# Side-chain changes in a minibinder against a Suppressor of fused-like protein

The target is a Suppressor of fused-like domain-containing protein from Pseudomonadota.

Target sequence: MAEDQTENQAEGAEGRKAEVVSLSGSPIYRYDAAPEWEPVQGEICLEQISEHIEAHLGPIGSVFHELASDLVHIDVHFLPASENQPYVRLVTSGMSDLAMTVPEGSDAPRYLELIATLPADWRLDQESMKDERWYWPVRLLKMLARFPHKHRTWLGWGHTVANGDPPEPYADGTRLDTAILLPSVSVPDGFHRLRIDDDKEIQFLAVVPMYPEEREFKLRKGTDGLLDKFADLDDIIDPTRRNVAKKRFGLF

Starting binder sequence: LFLFLKVNKDGEVDPDGPGDPKDKKELEAYKKLIKKILKILKENEDSDEERFIIPVSPKIMDDVDKDELKESIKLLEEILKEIEEKLKK

This is the structural model for those sequences.
């Protein structure tokens, strides 16, 4: 049986829920409209998460900090590139302040945070953040971090979430329109999990944007097939990276 | 009383914890910050921009989508009211 979750799509204009089967036999679920604005809930772990980030990835440079939050308080911590970490990193906090709704009887992790890894020259300054060309990874992280709580569901390894219904590119200049959650291959081993206490451990998963053809390939061939094509890819986001689901052009 | 920011007695902003001002000096610093942010939000109510960035401090920023602007103002005004109530005690 496939280990990935059926594709969860962002809330569509009609906000309906349906059970659909992909060509590979995997169920596809769509969610109704999210509930209205709710007070912030959960148990704050921001200090422990910030310490974990800095211990493994280096100093936090700046924070995209929600002043007004729906249901969970989400921060995105910006880590500039350095000699030891030659990538820009975006790491969430607040997503794990509240347990996700996992299937009954499941051993699935209930506490999750997300990381996006970007090229060293990704712009993070306040002026650049006004431009969706540079902002869209922050928007994506905030949407994904809030998604399982607003829809009373969960996200985990191998899950995919499309950018809308129908899916739309994250920004001008890229065709990426879907995200898959995977373990980061670019972080130290000690980063993947943070133990809070005997009852709570936070997992960290990388957000890896995908092309429409890669999403369709996964729907048709399953997660194992897609991961085989990703075998040589890292989790560093490149808006123009090679599309592993397209046939080679050299058939001429 | 939440903005999820600590503001110390000197007005320095720290993103690593919830805002829970304990004394009058911290409450006044928090009030000043909220009023600054509210001014920015209200000045943009008639803007054509779909999104704008709030510079909270040199290291801390937020964005507000145009369609979320009124809800953000409402929430911050409620927090400001709570701070003002605490300052009267």

All structures and effects described here come from comparing computed models of the complex, and none has been measured.

## 1. L3T and I60S

The first candidate carries L3T and I60S, and its predicted binding is weaker than that of the starting design, which serves as the reference. In the reference, binder Leu3, in a loop, lies against target Leu67, while binder Ile60, on a strand, rests on target His65. Smaller, polar side chains plausibly cover these residues less well. The candidate has no reliable modelled placement, however, and neither change can be singled out.

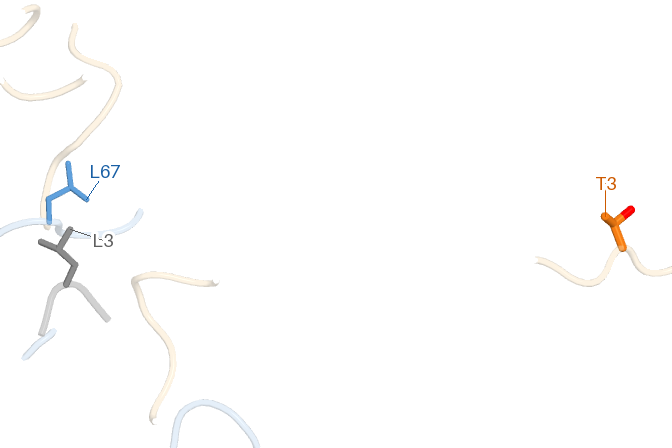
L3T near target Leu67, overlaid on the reference pose, with the old side chain gray, the new one orange and target residues blue. Here and below, any dashes link polar atoms that lie close in one sampled model; the description keeps to bonds found in a majority of the models.

## 2. R51A and P58T

Combining R51A with P58T is predicted to weaken binding. From its strand, binder Arg51 forms a salt bridge with target Glu132, hydrogen-bonds to the backbone of target Met129 and Lys130, and leans on target Lys130 and Tyr135. Alanine has neither the reach nor the charge for this. The binder's loop residue Pro58 only grazes target Gln126, but it may share responsibility, and the new pose is too uncertain to interpret.

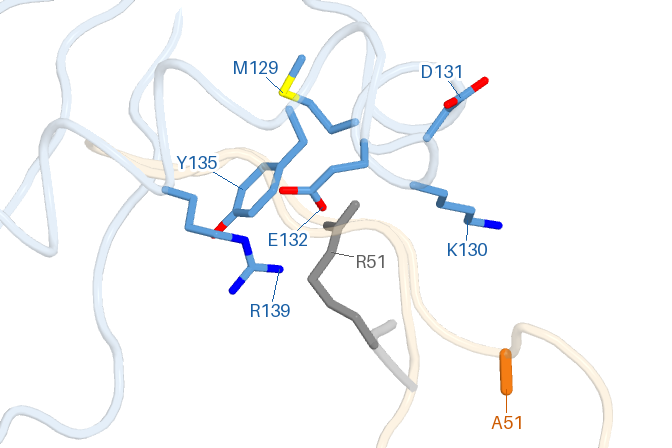
R51A overlaid on the reference pose, with target Met129, Lys130, Glu132 and Tyr135.

## 3. R51E, I60F and D63L

With R51E, I60F and D63L together, predicted binding is weaker. The changes reverse the charge facing target Glu132, enlarge the side chain beside target His65, and remove binder Asp63, a strand residue that hydrogen-bonds to target Tyr135 and pairs with target Lys142. No dependable pose emerges, and the three effects cannot be separated here.

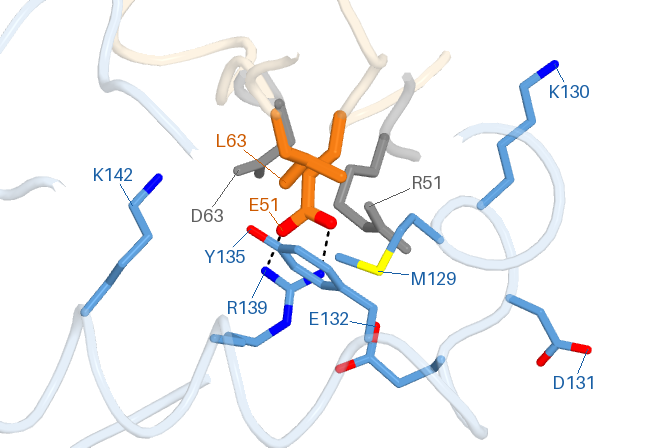
R51E and D63L, with target Glu132, Tyr135, Arg139 and Lys142.

## 4. P58I

P58I alone is predicted to weaken binding. The candidate cannot be placed with confidence, which the marginal contact between binder Pro58 and target Gln126 does not explain. Proline restricts the backbone, so it may shape the loop leading into binder Lys59 and Met61, whose backbones pair with a target strand.

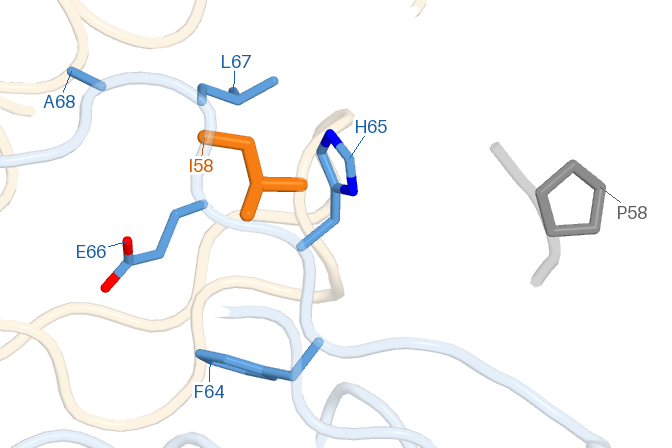
P58I overlaid on the reference pose, with target Phe64 to Ala68.

## 5. R51E

Predicted binding is also weaker when R51E is the only change. Binder Arg51 sits near the like-charged target Arg139, so an acid might seem suitable. Glutamate, though, would repel target Glu132 and cannot donate hydrogen bonds to the target backbone. These are likely causes, although the pose is unresolved. This change would suffice to account for candidate 3.

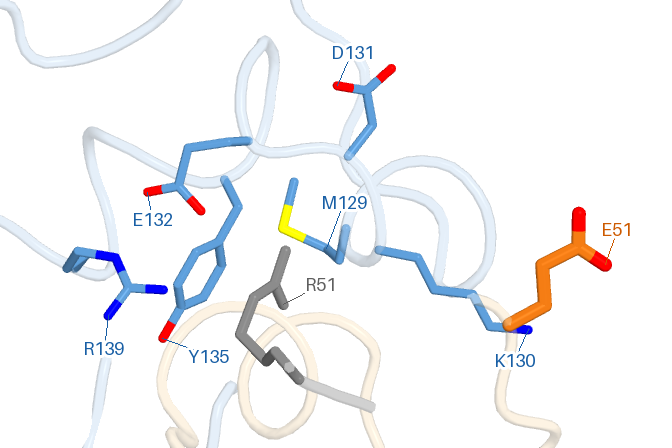
R51E overlaid on the reference pose, with target Met129, Lys130, Glu132 and Arg139.

## 6. R51Q and E71K

The pair R51Q and E71K gives weaker predicted binding. Glutamine can donate hydrogen bonds, but it is shorter than arginine and offers target Glu132 no countercharge. E71K reverses the charge of a binder helix residue that lies against target Trp37. Either could contribute, and the model settles on no trustworthy arrangement.

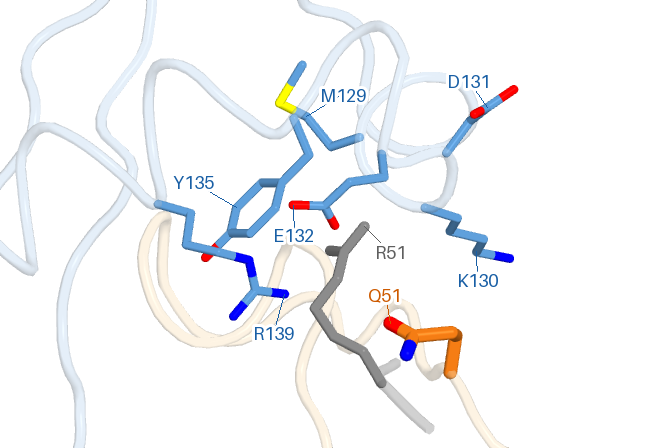
R51Q overlaid on the reference pose, with target Met129, Lys130, Glu132 and Tyr135.

## 7. R51Y

Introducing R51Y is predicted to weaken binding. A ring could in principle pack against target Tyr135, but it cannot form the salt bridge to target Glu132, and the placement is again uncertain. The alanine, glutamate, glutamine and tyrosine candidates together suggest that binder position 51 needs arginine's combination of length, positive charge and hydrogen-bond donors.

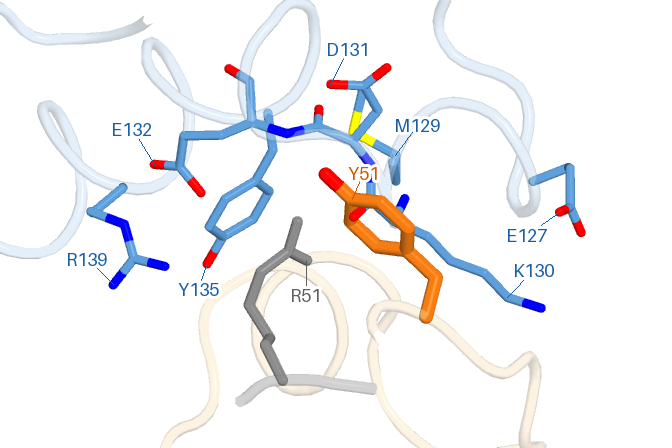
R51Y overlaid on the reference pose, with target Met129, Lys130, Glu132 and Tyr135.

## 8. F4Q and D63I

F4Q with D63I leaves predicted binding about the same, so the starting design remains the reference. The binder's loop residue Phe4 covers target Val40, Ile44 and His73. Glutamine keeps the His73 contact and a backbone hydrogen bond to target His65, but loses both aliphatic partners. Binder Ile63 gives up the aspartate's bonds to target Tyr135 and Lys142 while still packing against target Phe64 and Tyr135. Both changes may be neutral, or they may cancel.

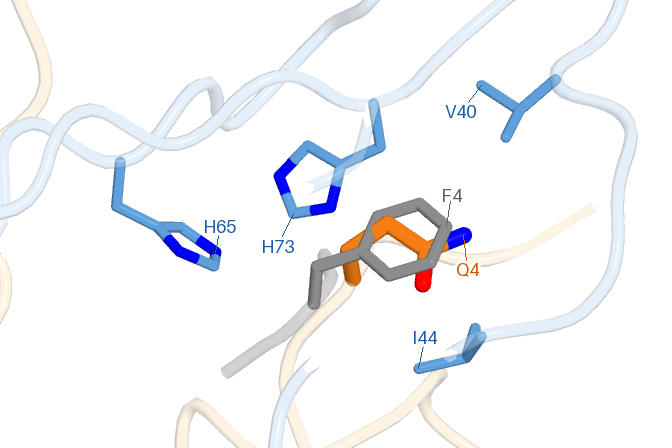
F4Q with target Val40, Ile44, His65 and His73.

## 9. I60F and D63I

Predicted binding is stronger with I60F and D63I, and this candidate becomes the reference. Binder Phe60 reaches target Val63 as well as His65. Binder Ile63 again sits against target Phe64 and Tyr135, aromatic rings that plausibly suit a hydrocarbon better than a carboxylate. Nearby, binder Leu5 shifts from target His65 to Leu67, and binder Ile37 and Ile53 lose contact with target Leu67 and Met129, respectively. The gain cannot yet be assigned to either change.

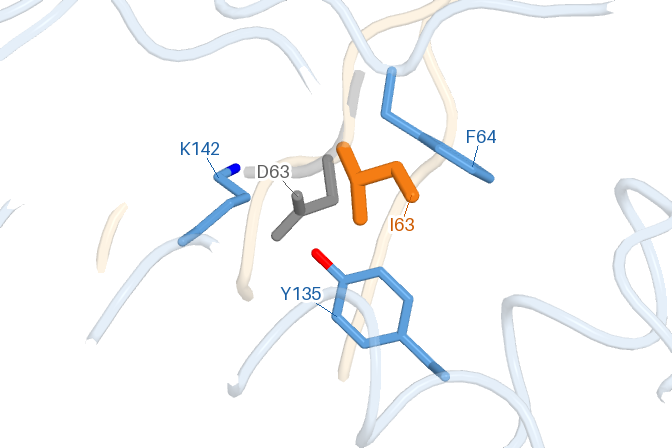
D63I with target Phe64, Tyr135 and Lys142.

## 10. F60I

The reversion F60I is predicted to strengthen binding greatly, and it is carried forward. Binder Ile60 rests on target His65 without reaching Val63. Binder Leu5 returns to target His65, and binder Ile37 and Ile53 recover their lost contacts, although some others with target Leu67 disappear. Despite its wider reach, the phenylalanine apparently disturbs the surrounding fit.

The new reference differs from the start only by D63I, which isolates that change as a large predicted gain despite the lost salt bridge. It also implies that F4Q cancels this benefit in candidate 8.

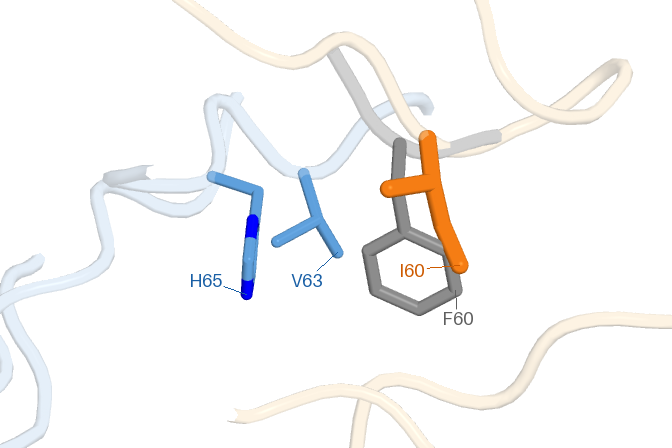
F60I with target Val63 and His65.

## 11. D62V and E68M

Together, D62V and E68M are predicted to strengthen binding, and both enter the reference. On the binder strand, Asp62 hydrogen-bonds to target His65, whereas Val62 packs against both His65 and Leu67 of the target. In the following binder loop, Met68 keeps the glutamate's contact with target Trp37, shedding a salt bridge to target Lys142 but also a likely repulsion from target Glu66. Nonpolar packing seems to outweigh the lost polar bonds, though the share of each change is unknown.

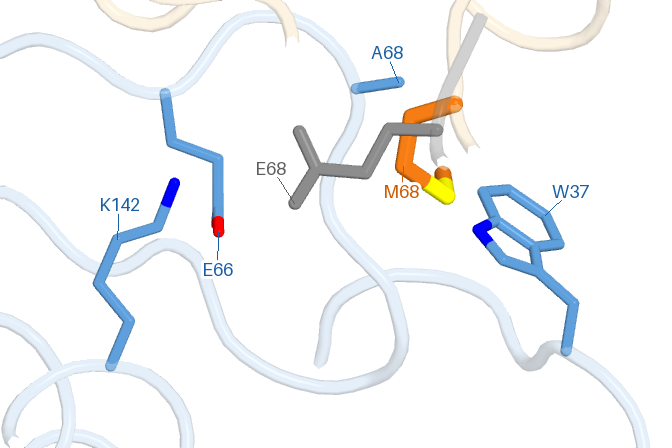
E68M with target Trp37, Glu66 and Lys142.

## 12. I37E, V62L and L76V

With I37E, V62L and L76V, predicted binding is much weaker, and the reference stands. Binder Leu62 retains target His65 but loses Leu67. In the binder's helices, residue 37 brushes target Leu67 before and after gaining a charge, and the smaller Val76 still contacts it. Binder Leu3 also leaves target Leu67, while binder Phe4 leaves target Val40 and Ile44. The changes may jointly disturb the hydrophobic cluster around target Leu67, but none is tested alone.

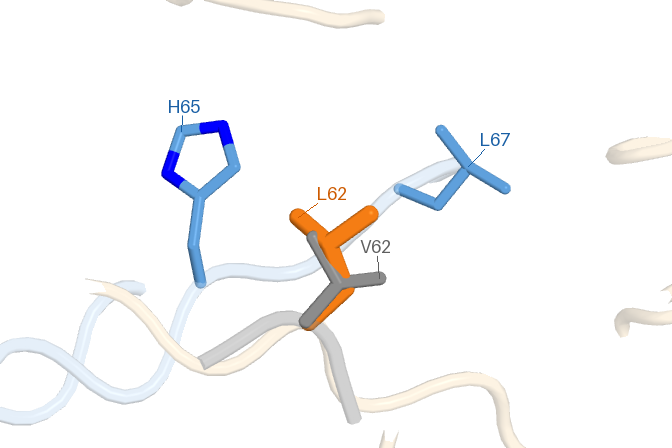
V62L with target His65 and Leu67.

## 13. L3Y and V62R

L3Y combined with V62R is predicted to weaken binding, and neither is kept. Binder Tyr3 abandons target Leu67 for target Ile44, Leu46, His65 and His73, while binder Phe4 loses target Val40, Ile44 and His73. The new ring appears to displace its neighbour. Binder Arg62 still lies along target His65 and Leu67, but placing a charge there may carry its own cost.

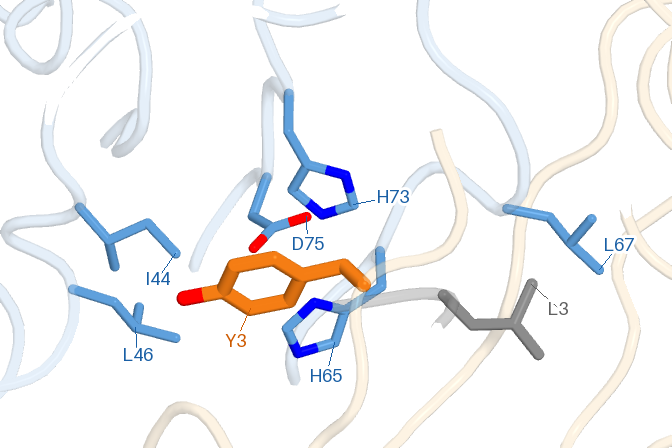
L3Y with target Ile44, Leu46, His65, Leu67 and His73.

## 14. G17P, K35E and I60V

The combination of G17P, K35E and I60V gives stronger predicted binding and becomes the reference. Neither binder Pro17, in a loop, nor binder Glu35, in a helix, contacts the target consistently, and binder Val60 only skims target Val63 and His65. Direct contacts therefore explain little. Binder Pro15 and Asp16 now pack against target Val63 and Leu46, respectively, perhaps because proline stiffens their loop, though no change is isolated.

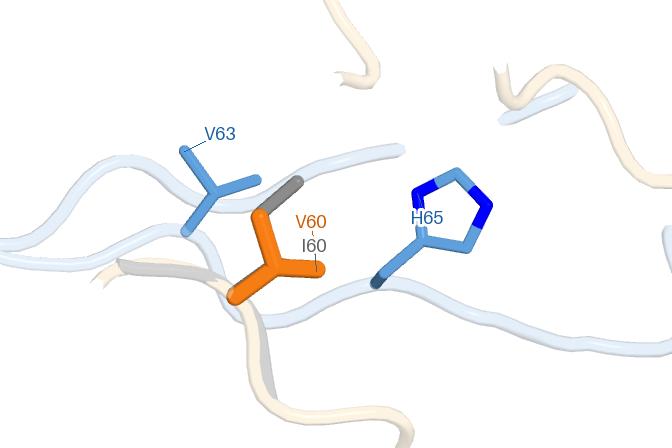
I60V with target Val63 and His65.

## What the predictions favor

Candidate 14 is the best design overall, with a confidently modelled interface and much stronger predicted binding than the start. It carries G17P, K35E, I60V, D62V, D63I and E68M.

Final binder sequence: LFLFLKVNKDGEVDPDPPGDPKDKKELEAYKKLIEKILKILKENEDSDEERFIIPVSPKVMVIVDKDMLKESIKLLEEILKEIEEKLKK

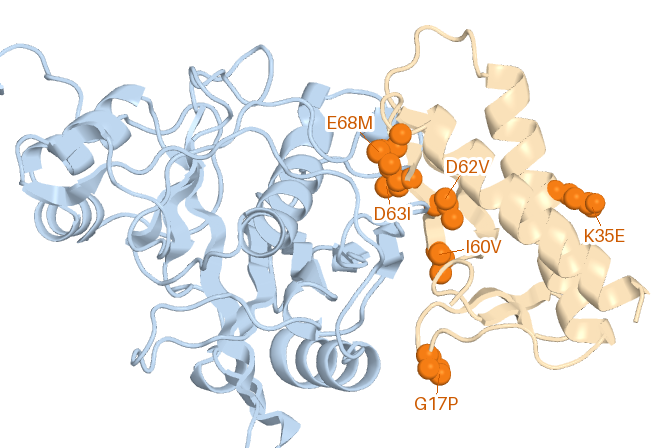
The final complex, with the target pale blue, the binder pale orange and side chains that differ from the start as orange spheres.

The predictions favor a binder that pairs its backbone with target Val63 and His65, here through residues 59, 61 and 63, and surrounds that pairing with nonpolar side chains. The clearest preferences on the binder are isoleucine at 63 against target Phe64, Met129 and Tyr135, phenylalanine at 4 over target Val40, Ile44 and His73, and arginine at 51 for target Glu132 and the nearby backbone. Binder position 58 favors proline, and position 60 a compact, branched hydrophobic residue.

Support for binder Leu3, Val62 and Leu76 around target Leu67, and for binder Met68 on target Trp37, comes only from combined changes. The predictions argue against replacing binder Arg51, placing bulky rings at binder position 60 and probably 3, and pulling binder Phe4 from its patch. They also discourage keeping an acid merely for its salt bridge to target Lys142 where a hydrophobic side chain can pack against the target's aromatic rings.